Designing a nanobody against a winged helix transcriptional regulator

The target was a two-component transcriptional regulator of the winged helix family from Chroococcales, possibly a single domain of it.

Target sequence: MTTRQLFVKNNPIPLTMKEFELLKYLMSHPQKVLSREKILENVWGEGFQGESNVIEVYIRYLRIKIENEDHKRLIHTVRGVGYVLREG

Starting nanobody, numbered sequentially along the chain: QVQLVESGGGPVEAGGSLRLSCAASGRSLSAYNLAWFRQAPGKEREFLSVLAWINGSTSIADSVKGRFTMSRDPAKITVYLQMNGLKPEDTAVYYCAAVNMFEPGNFDSPESYDDWGQGTQVTVSS

A model of the two together, with the target as the first chain:
Amino acid sequence: MTTRQLFVKNNPIPLTMKEFELLKYLMSHPQKVLSREKILENVWGEGFQGESNVIEVYIRYLRIKIENEDHKRLIHTVRGVGYVLREG
Amino acid sequence: QVQLVESGGGPVEAGGSLRLSCAASGRSLSAYNLAWFRQAPGKEREFLSVLAWINGSTSIADSVKGRFTMSRDPAKITVYLQMNGLKPEDTAVYYCAAVNMFEPGNFDSPESYDDWGQGTQVTVSS
Repeated sequence: MTTRQLFVKNNPIPLTMKEFELLKYLMSHPQKVLSREKILENVWGEGFQGESNVIEVYIRYLRIKIENEDHKRLIHTVRGVGYVLREG
Repeated sequence: QVQLVESGGGPVEAGGSLRLSCAASGRSLSAYNLAWFRQAPGKEREFLSVLAWINGSTSIADSVKGRFTMSRDPAKITVYLQMNGLKPEDTAVYYCAAVNMFEPGNFDSPESYDDWGQGTQVTVSS
């Protein structure tokens, strides 16, 4: 089960624990392209042995939750390199 | 520290509407939640609404759902509380507050917020 933050009443952007950690990591390095390997190490931990596509799944989950409606893309894919969070 | 200045309060007749504003400054708001609270005389501060600045998503307290809405204007770095169908029991000082979205706490708890405005009085007469 996710953290109580996911199910806390009145949270305007409810996130699971992993979504929270991923978003926090991206936002702590604004405008910096972060490689898939760096994201895995910092969000899932060194020595993570799960499926390699886990980042793509969670990036999609974040996009659904934070890039809604009338807003432009915030999380950008840099093909062959990784992901970057930037506004605008 | 986020600086917050509320405005738009005043007297209004029951059934009327007001829009409160909260102008923010002092630092970038991109990782911040901004909230409206109110405090009636002799009562604790009551949560009304919170907005995530990153995308404008909001959550609103059940007690005012359908009557109050929260919004933002990114160009003016301002959040709003639109209050419709006002009642005498809405009489209170209305406060704007801010907190980093990644800090622990409950978004409906005044103790979770680091920065507060000085408040604006709303008085609803019959």

All structures and binding outcomes here were predicted from modelled complexes, not measured.

Mutant 1. Binder Ala52, which rested against target Pro12 and Ile13 in the starting design, was changed to Ile. Introducing this mutation sharply lowered predicted affinity. No reliable pose emerged, suggesting that the site had too little room for a branched side chain.

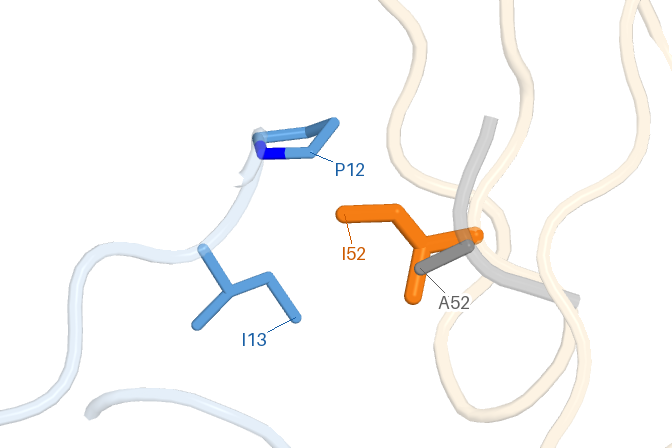
Ala52 to Ile beside target Pro12 and Ile13, with the old side chain gray, the new one orange and target residues blue. Throughout, dashed lines are the polar contacts of just the one model drawn; some don't hold up in repeat predictions, and the text doesn't count them.

Mutant 2. Binder Asn55 to Tyr was paired with Phe102 to Glu. Asn55 had hydrogen-bonded to the backbone of target Lys65 and Ile66, while Phe102 lay against target Phe20, Leu23, Lys24 and Met27. As a result of these mutations, computed affinity fell steeply. The complex could not be modelled confidently. A charge on a largely nonpolar patch was a plausible cause, although Tyr55 may have contributed.

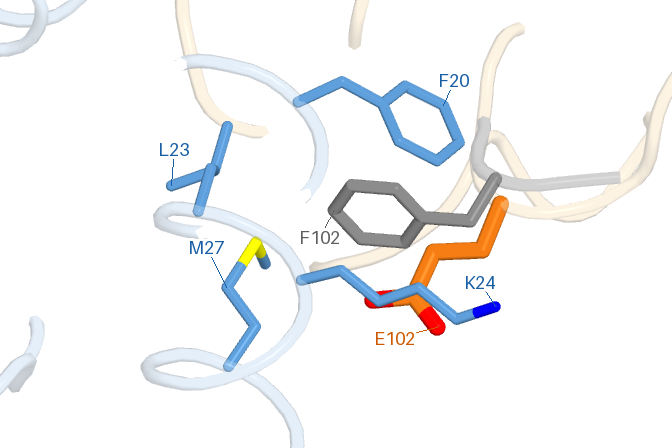
Phe102 to Glu, overlaid on the earlier pose, with target Phe20, Leu23, Lys24 and Met27.

Mutant 3. Binder Ser30 in CDR1, which only grazed target Met27 and Glu87, became Leu. Applied to the starting design, this mutation was predicted to benefit binding, and the mutant became the running best. Leu30 packed against both residues, and binder Ala31 also settled onto Met27. The larger nonpolar side chain probably covered surface that serine had left exposed.

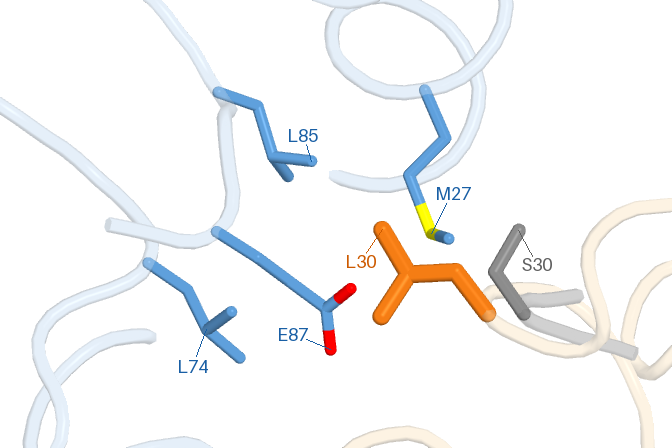
Ser30 to Leu near target Met27, Leu74, Leu85 and Glu87.

Mutant 4. Binder Asn33 to Lys accompanied Ala52 to Ser. Asn33 had brushed target Pro12, and Ala52 had sat on Pro12 and Ile13. Swapping in the pair left a weaker predicted binder than the running best. Lys33 hydrogen-bonded to the backbone of target Asn10, and Ser52 kept alanine's contacts. Placing polar groups near a nonpolar surface may have cost more than the bond returned.

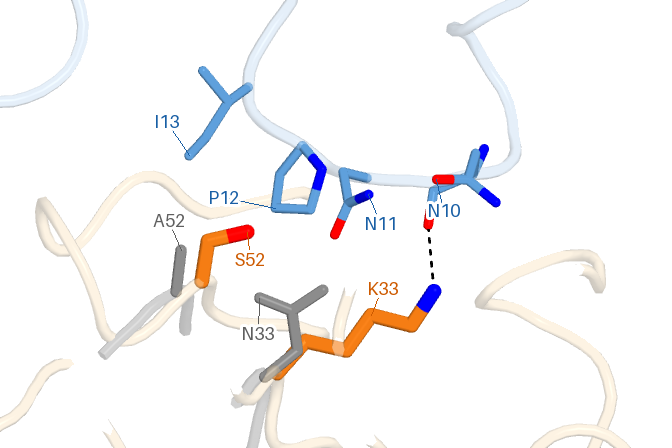
Asn33 to Lys and Ala52 to Ser beside target Asn10, Asn11, Pro12 and Ile13.

Mutant 5. In binder CDR2, Ile54 became Met and Asn55 became His. Ile54 had contacted target Leu23, Met27, Ile66 and Leu74; Asn55 had touched Ile13 and Ile66 and bonded to the Lys65 backbone. Per the model, the pair probably lowered affinity. Met54 retained its neighbors, but His55 traded the Lys65 bond for one with target Asn68, and binder Phe107 left target Asn11. The altered loop may have shifted the binder's seating.

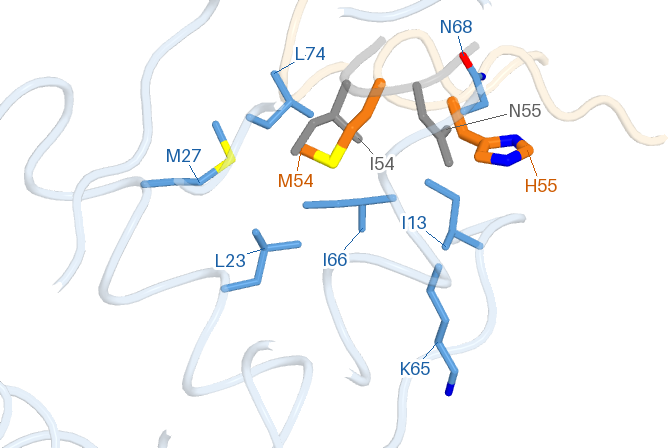
Ile54 to Met and Asn55 to His among target Ile13, Leu23, Met27, Lys65, Ile66, Asn68 and Leu74.

Mutant 6. Binder Gly56, which had no lasting target contact, became Ser, and Phe102, on the patch around target Phe20, became Ile. In the prediction, these mutations appeared to compromise binding severely. Ser56 remained uninvolved, while Ile102 held only target Phe20 and Lys24. Binder Met101 moved onto target Met27, but Leu30 and Ile54 lost it. Isoleucine probably could not span the patch.

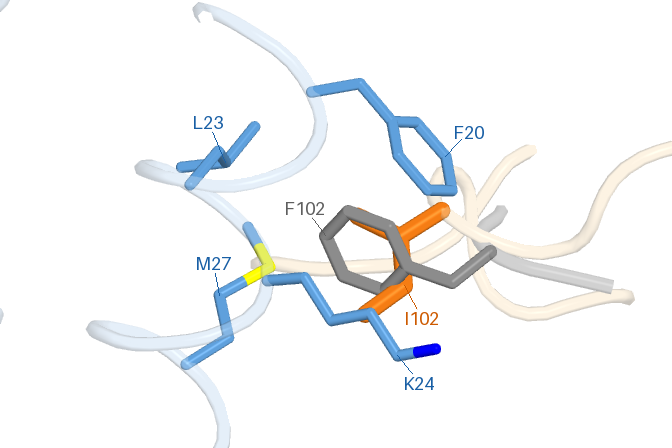
Phe102 to Ile facing target Phe20, Leu23, Lys24 and Met27.

Mutant 7. Binder Phe102, the CDR3 contact for target Phe20, Leu23, Lys24 and Met27, was changed to Trp. Introducing the larger ring lowered predicted affinity. Trp102 reached the same residues, so the contacts did not explain the loss; its shape may simply have fitted less well.

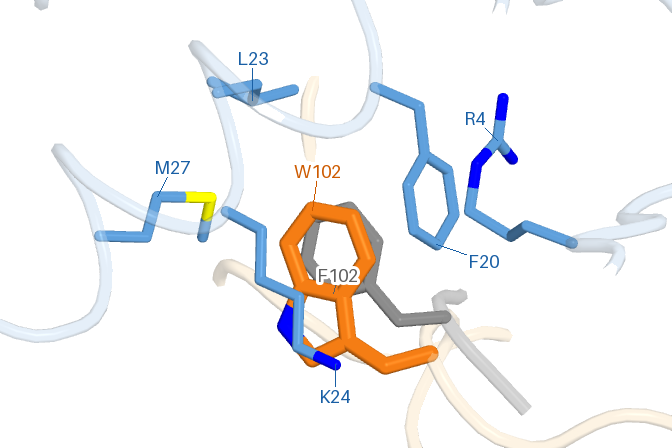
Phe102 to Trp with target Arg4, Phe20, Leu23, Lys24 and Met27.

Mutant 8. Binder Gly56 to Ser was combined with Ser57 to Gly. Only Ser57 had steadily touched the target, at Pro12. As a result of the exchange, computed affinity roughly held, and the running best was retained. Ser56 grazed target Glu69, and Gly57 drew away from Pro12, where binder Asn33 now packed, perhaps compensating. The tolerance of Ser56 pointed to Ile102 as the main liability in mutant 6.

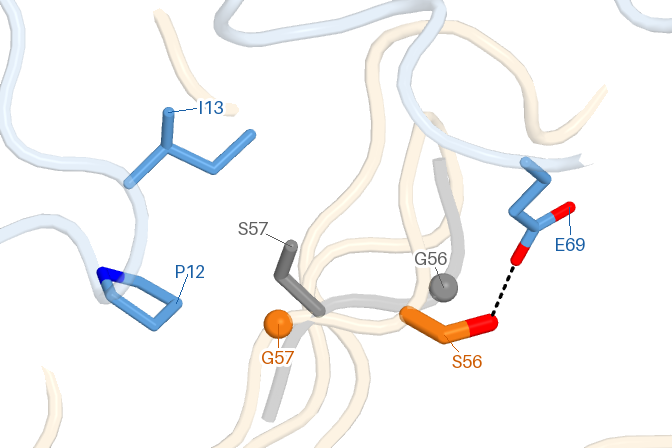
Gly56 to Ser and Ser57 to Gly near target Pro12, Ile13 and Glu69.

Mutant 9. Binder Phe102, seated on target Phe20, Leu23, Lys24 and Met27, became Met. Applied to the running best, this mutation was predicted to be detrimental to binding. Met102 kept those partners, but binder Leu30 lost target Met27. A flexible chain probably supported the surrounding packing less well than a rigid phenyl ring.

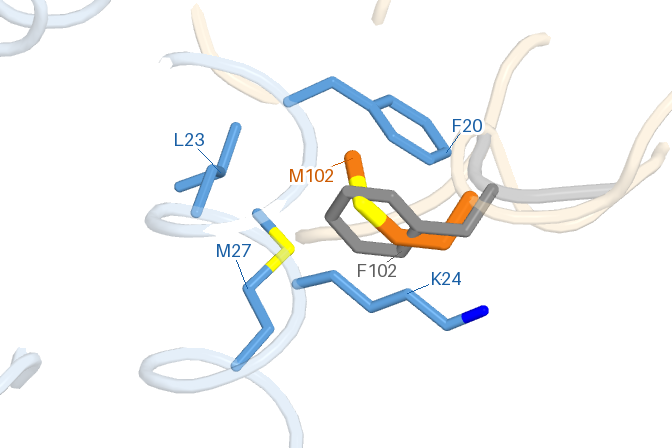
Phe102 to Met against target Phe20, Leu23, Lys24 and Met27.

Mutant 10. Binder Met101, in light contact with target Phe20, Leu23 and Met27, became Gly. Swapping in glycine left a much weaker predicted binder. Gly101 merely skimmed target Phe7 and Asn11, and binder Ala31 lost Met27. Such modest contact changes hardly explained the drop; methionine may have braced CDR3, which glycine would make more flexible.

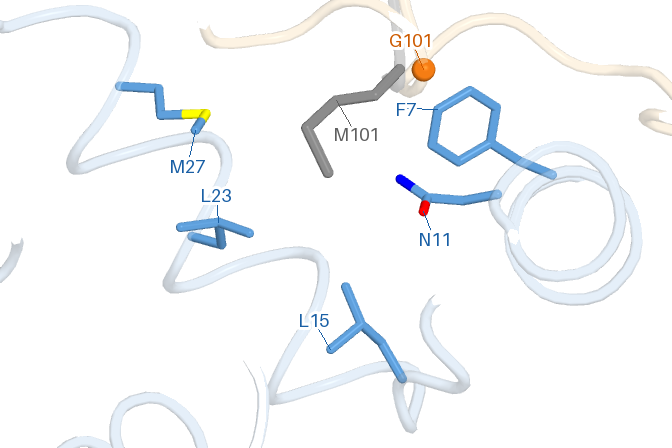
Met101 to Gly with target Phe7, Asn11, Leu15, Leu23 and Met27.

Mutant 11. Binder Ser59, lying loosely beside target Asn10 and Pro12, became Thr. Per the model, this probably did not alter affinity, and the mutation was not carried forward. Thr59 grazed only Pro12, against which binder Asn33 now packed. The position apparently had room for an extra methyl group but gained nothing from it.

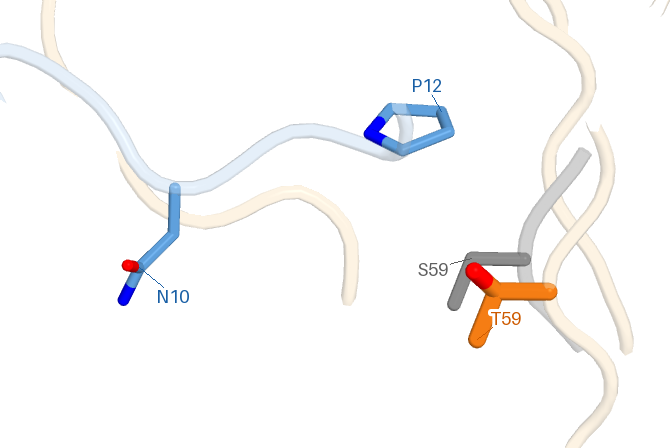
Ser59 to Thr beside target Asn10 and Pro12.

Mutant 12. Binder Leu30, on target Met27 and Glu87, was returned to Ser, and Asn106, at the fringe of target Val8 and Lys9, also became Ser. The pair appeared to compromise modelled binding. Ser30 kept only Glu87, binder Ala31 lost Met27, and Ser106 brushed target Lys9 and Asn10. Given mutant 3, losing leucine was the likely cause.

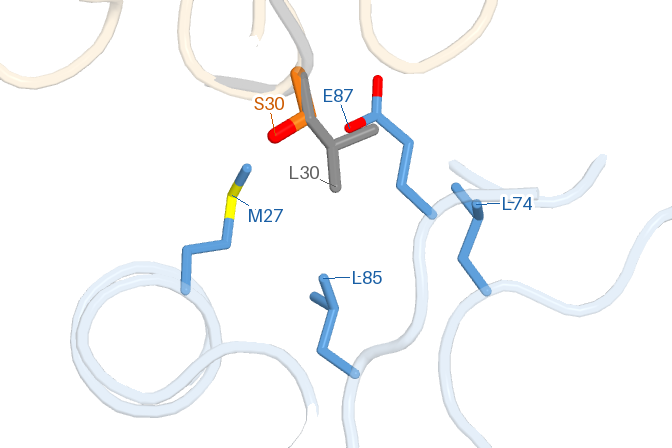
Leu30 to Ser near target Met27, Leu74, Leu85 and Glu87.

Mutant 13. Binder Ser57, next to target Pro12, became Gly, while Phe102, on the Phe20 patch, became Leu. Introducing both greatly lowered predicted affinity. Gly57 barely reached Pro12. Like isoleucine, Leu102 held only target Phe20 and Lys24, and binder Met101 took up Met27 as Leu30 lost it. Since mutant 8 had tolerated Gly57, leucine's incomplete coverage probably mattered more.

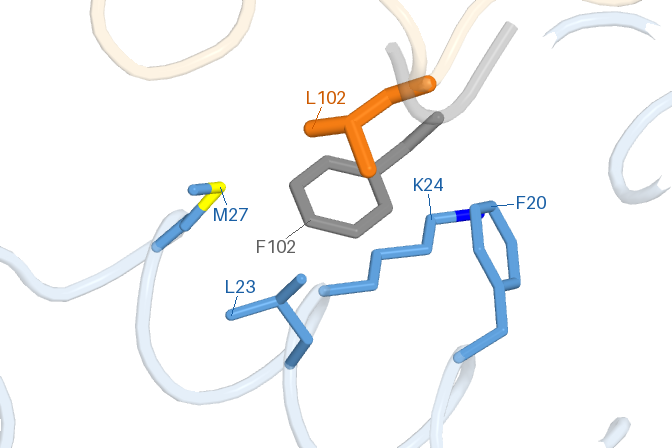
Phe102 to Leu facing target Phe20, Leu23, Lys24 and Met27.

Mutant 14. Binder Leu51 to Trp was joined with Asn55 to Phe. Leu51 had grazed target Pro12; Asn55 had contacted Ile13, Ile66 and the Lys65 backbone. As a result of these mutations, computed affinity decreased. Trp51 found no steady partner. Phe55 spread across target Asn11, Ile13, Leu15, Lys65 and Ile66 without the hydrogen bond, while binder Ala52 lost Ile13 and Phe107 lost Asn11. The added bulk may have displaced useful contacts.

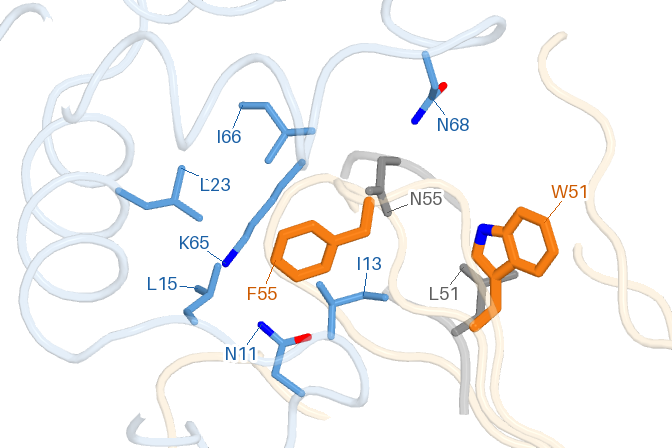
Leu51 to Trp and Asn55 to Phe with target Asn11, Ile13, Leu15, Lys65 and Ile66.

Mutant 15. Binder Asn33, lightly touching target Pro12, became Tyr, and Asn55, against target Ile13, Lys65 and Ile66, became Ala. Applied together, the mutations were predicted to benefit binding, and this mutant became the running best, retaining Leu30. Tyr33 packed on Pro12 and hydrogen-bonded to target Gln5. Ala55 only brushed its neighbors, but binder Ser57 gained a bond to the Pro12 backbone, and Ser59 packed on that proline. A closer fit around Pro12 probably outweighed the lost Lys65 bond, though neither mutation was tested alone.

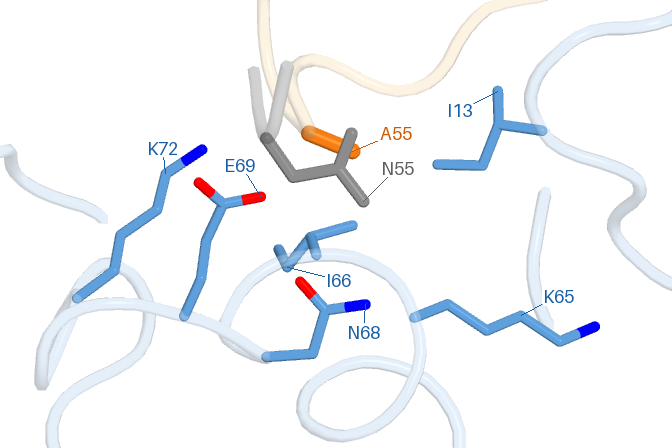
Asn55 to Ala near target Ile13, Lys65, Ile66 and Asn68.

Mutant 16. In the new running best, binder Leu30, covering target Met27 and Glu87, became Gln. Swapping in the amide left a weaker predicted binder. Gln30 hydrogen-bonded to Glu87 but gave up Met27, and binder Ile54 lost target Leu23. Nonpolar packing seemed to be worth more here than a hydrogen bond.

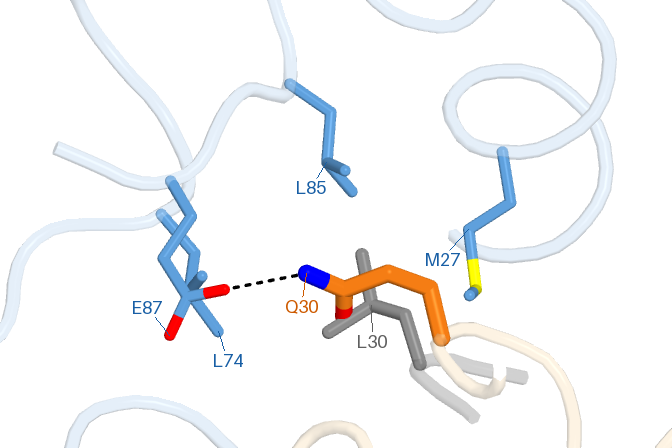
Leu30 to Gln near target Met27, Leu74, Leu85 and Glu87.

Mutant 17. Binder Ser57 to Ile was paired with Phe107 to Tyr. Ser57 had bonded to the target Pro12 backbone, and Phe107 had lain along target Val8, Asn10, Asn11 and Pro12. Per the model, the pair probably lowered affinity greatly. Ile57 packed on Pro12 without the bond, and Tyr107 lost Val8. Either loss may have mattered, and new contacts from binder Tyr33 to target Asn11 and from Ala55 to target Ile66 did not compensate.

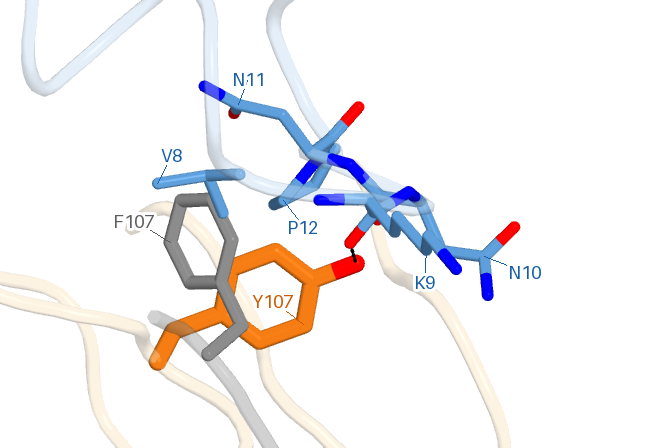
Phe107 to Tyr along target Val8, Lys9, Asn10, Asn11 and Pro12.

Mutant 18. Binder Phe102, on the target's Phe20 patch, and Phe107, on its loop from Val8 to Pro12, both became Gln. These mutations appeared to compromise modelled binding severely. Gln102 only skimmed Phe20, Gln107 only skimmed Asn10, and binder Leu30 lost target Met27. Polar amides probably could not replace the rings' broad nonpolar faces.

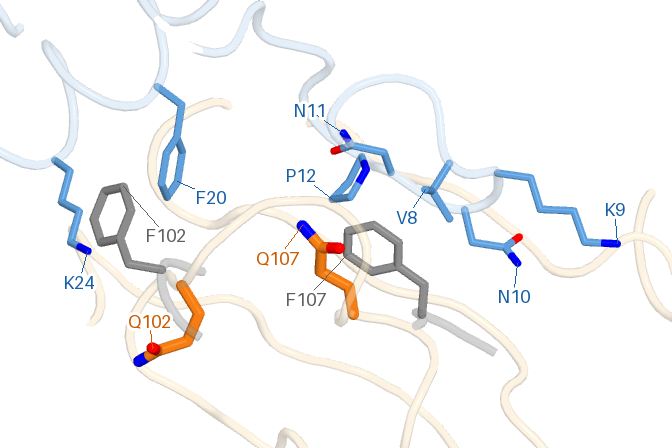
Phe102 to Gln and Phe107 to Gln with target Val8, Asn10, Asn11, Pro12, Phe20 and Lys24.

Mutant 19. Binder Leu30, against target Met27 and Glu87, became Phe, and Ala52, against target Pro12 and Ile13, became Pro. Introducing the pair sharply lowered predicted affinity. No dependable pose remained to interpret. Proline may have crowded or distorted CDR2, consistent with mutant 1, but Phe30 could also have been responsible.

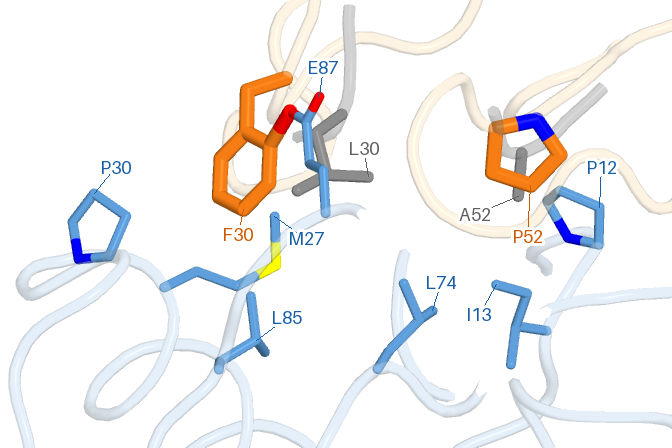
Leu30 to Phe and Ala52 to Pro with target Pro12, Ile13, Met27, Leu74 and Glu87.

The overall best was mutant 15, carrying Ser30 to Leu, Asn33 to Tyr and Asn55 to Ala. It was predicted to bind far better than the starting design, with moderate confidence in the modelled interface.

Final sequence: QVQLVESGGGPVEAGGSLRLSCAASGRSLLAYYLAWFRQAPGKEREFLSVLAWIAGSTSIADSVKGRFTMSRDPAKITVYLQMNGLKPEDTAVYYCAAVNMFEPGNFDSPESYDDWGQGTQVTVSS

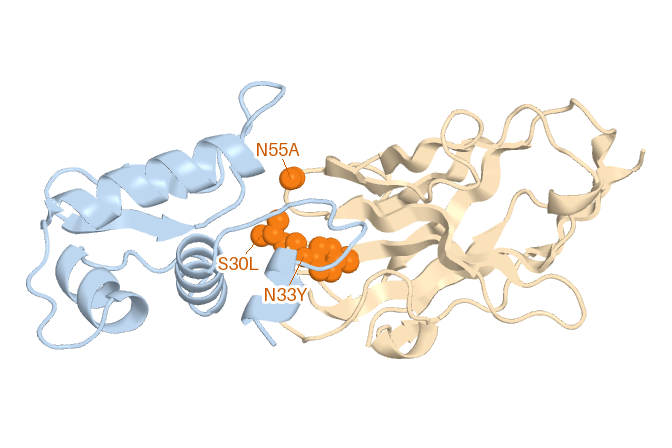
The final complex, with the target pale blue, the binder pale orange and side chains differing from the start as orange spheres.

The predictions favored close packing on two target surfaces. On the helical patch of Phe20, Leu23, Lys24 and Met27, binder position 102 did best with phenylalanine. Leu30, Ala31 and Ile54 extended the nonpolar cover around target Met27, with Met101 as a likely support. At the target loop around Pro12, the favored binder had a small Ala52, an aromatic Phe107, Tyr33 reaching target Gln5, and Ser57 and Ser59 bonding to the target backbone, with Phe47 and Val50 alongside. Position 55 did best as alanine, in combination with Tyr33.

The predictions argued against replacing Phe102, even with other hydrophobic residues, and against polar residues at 30, bulk at 52 or glycine at 101. Rings at 55 and replacements of Phe107 also fared poorly, though only in paired mutations. Above all, they disfavored buying a new contact at the expense of packing on target Met27 or the Pro12 loop.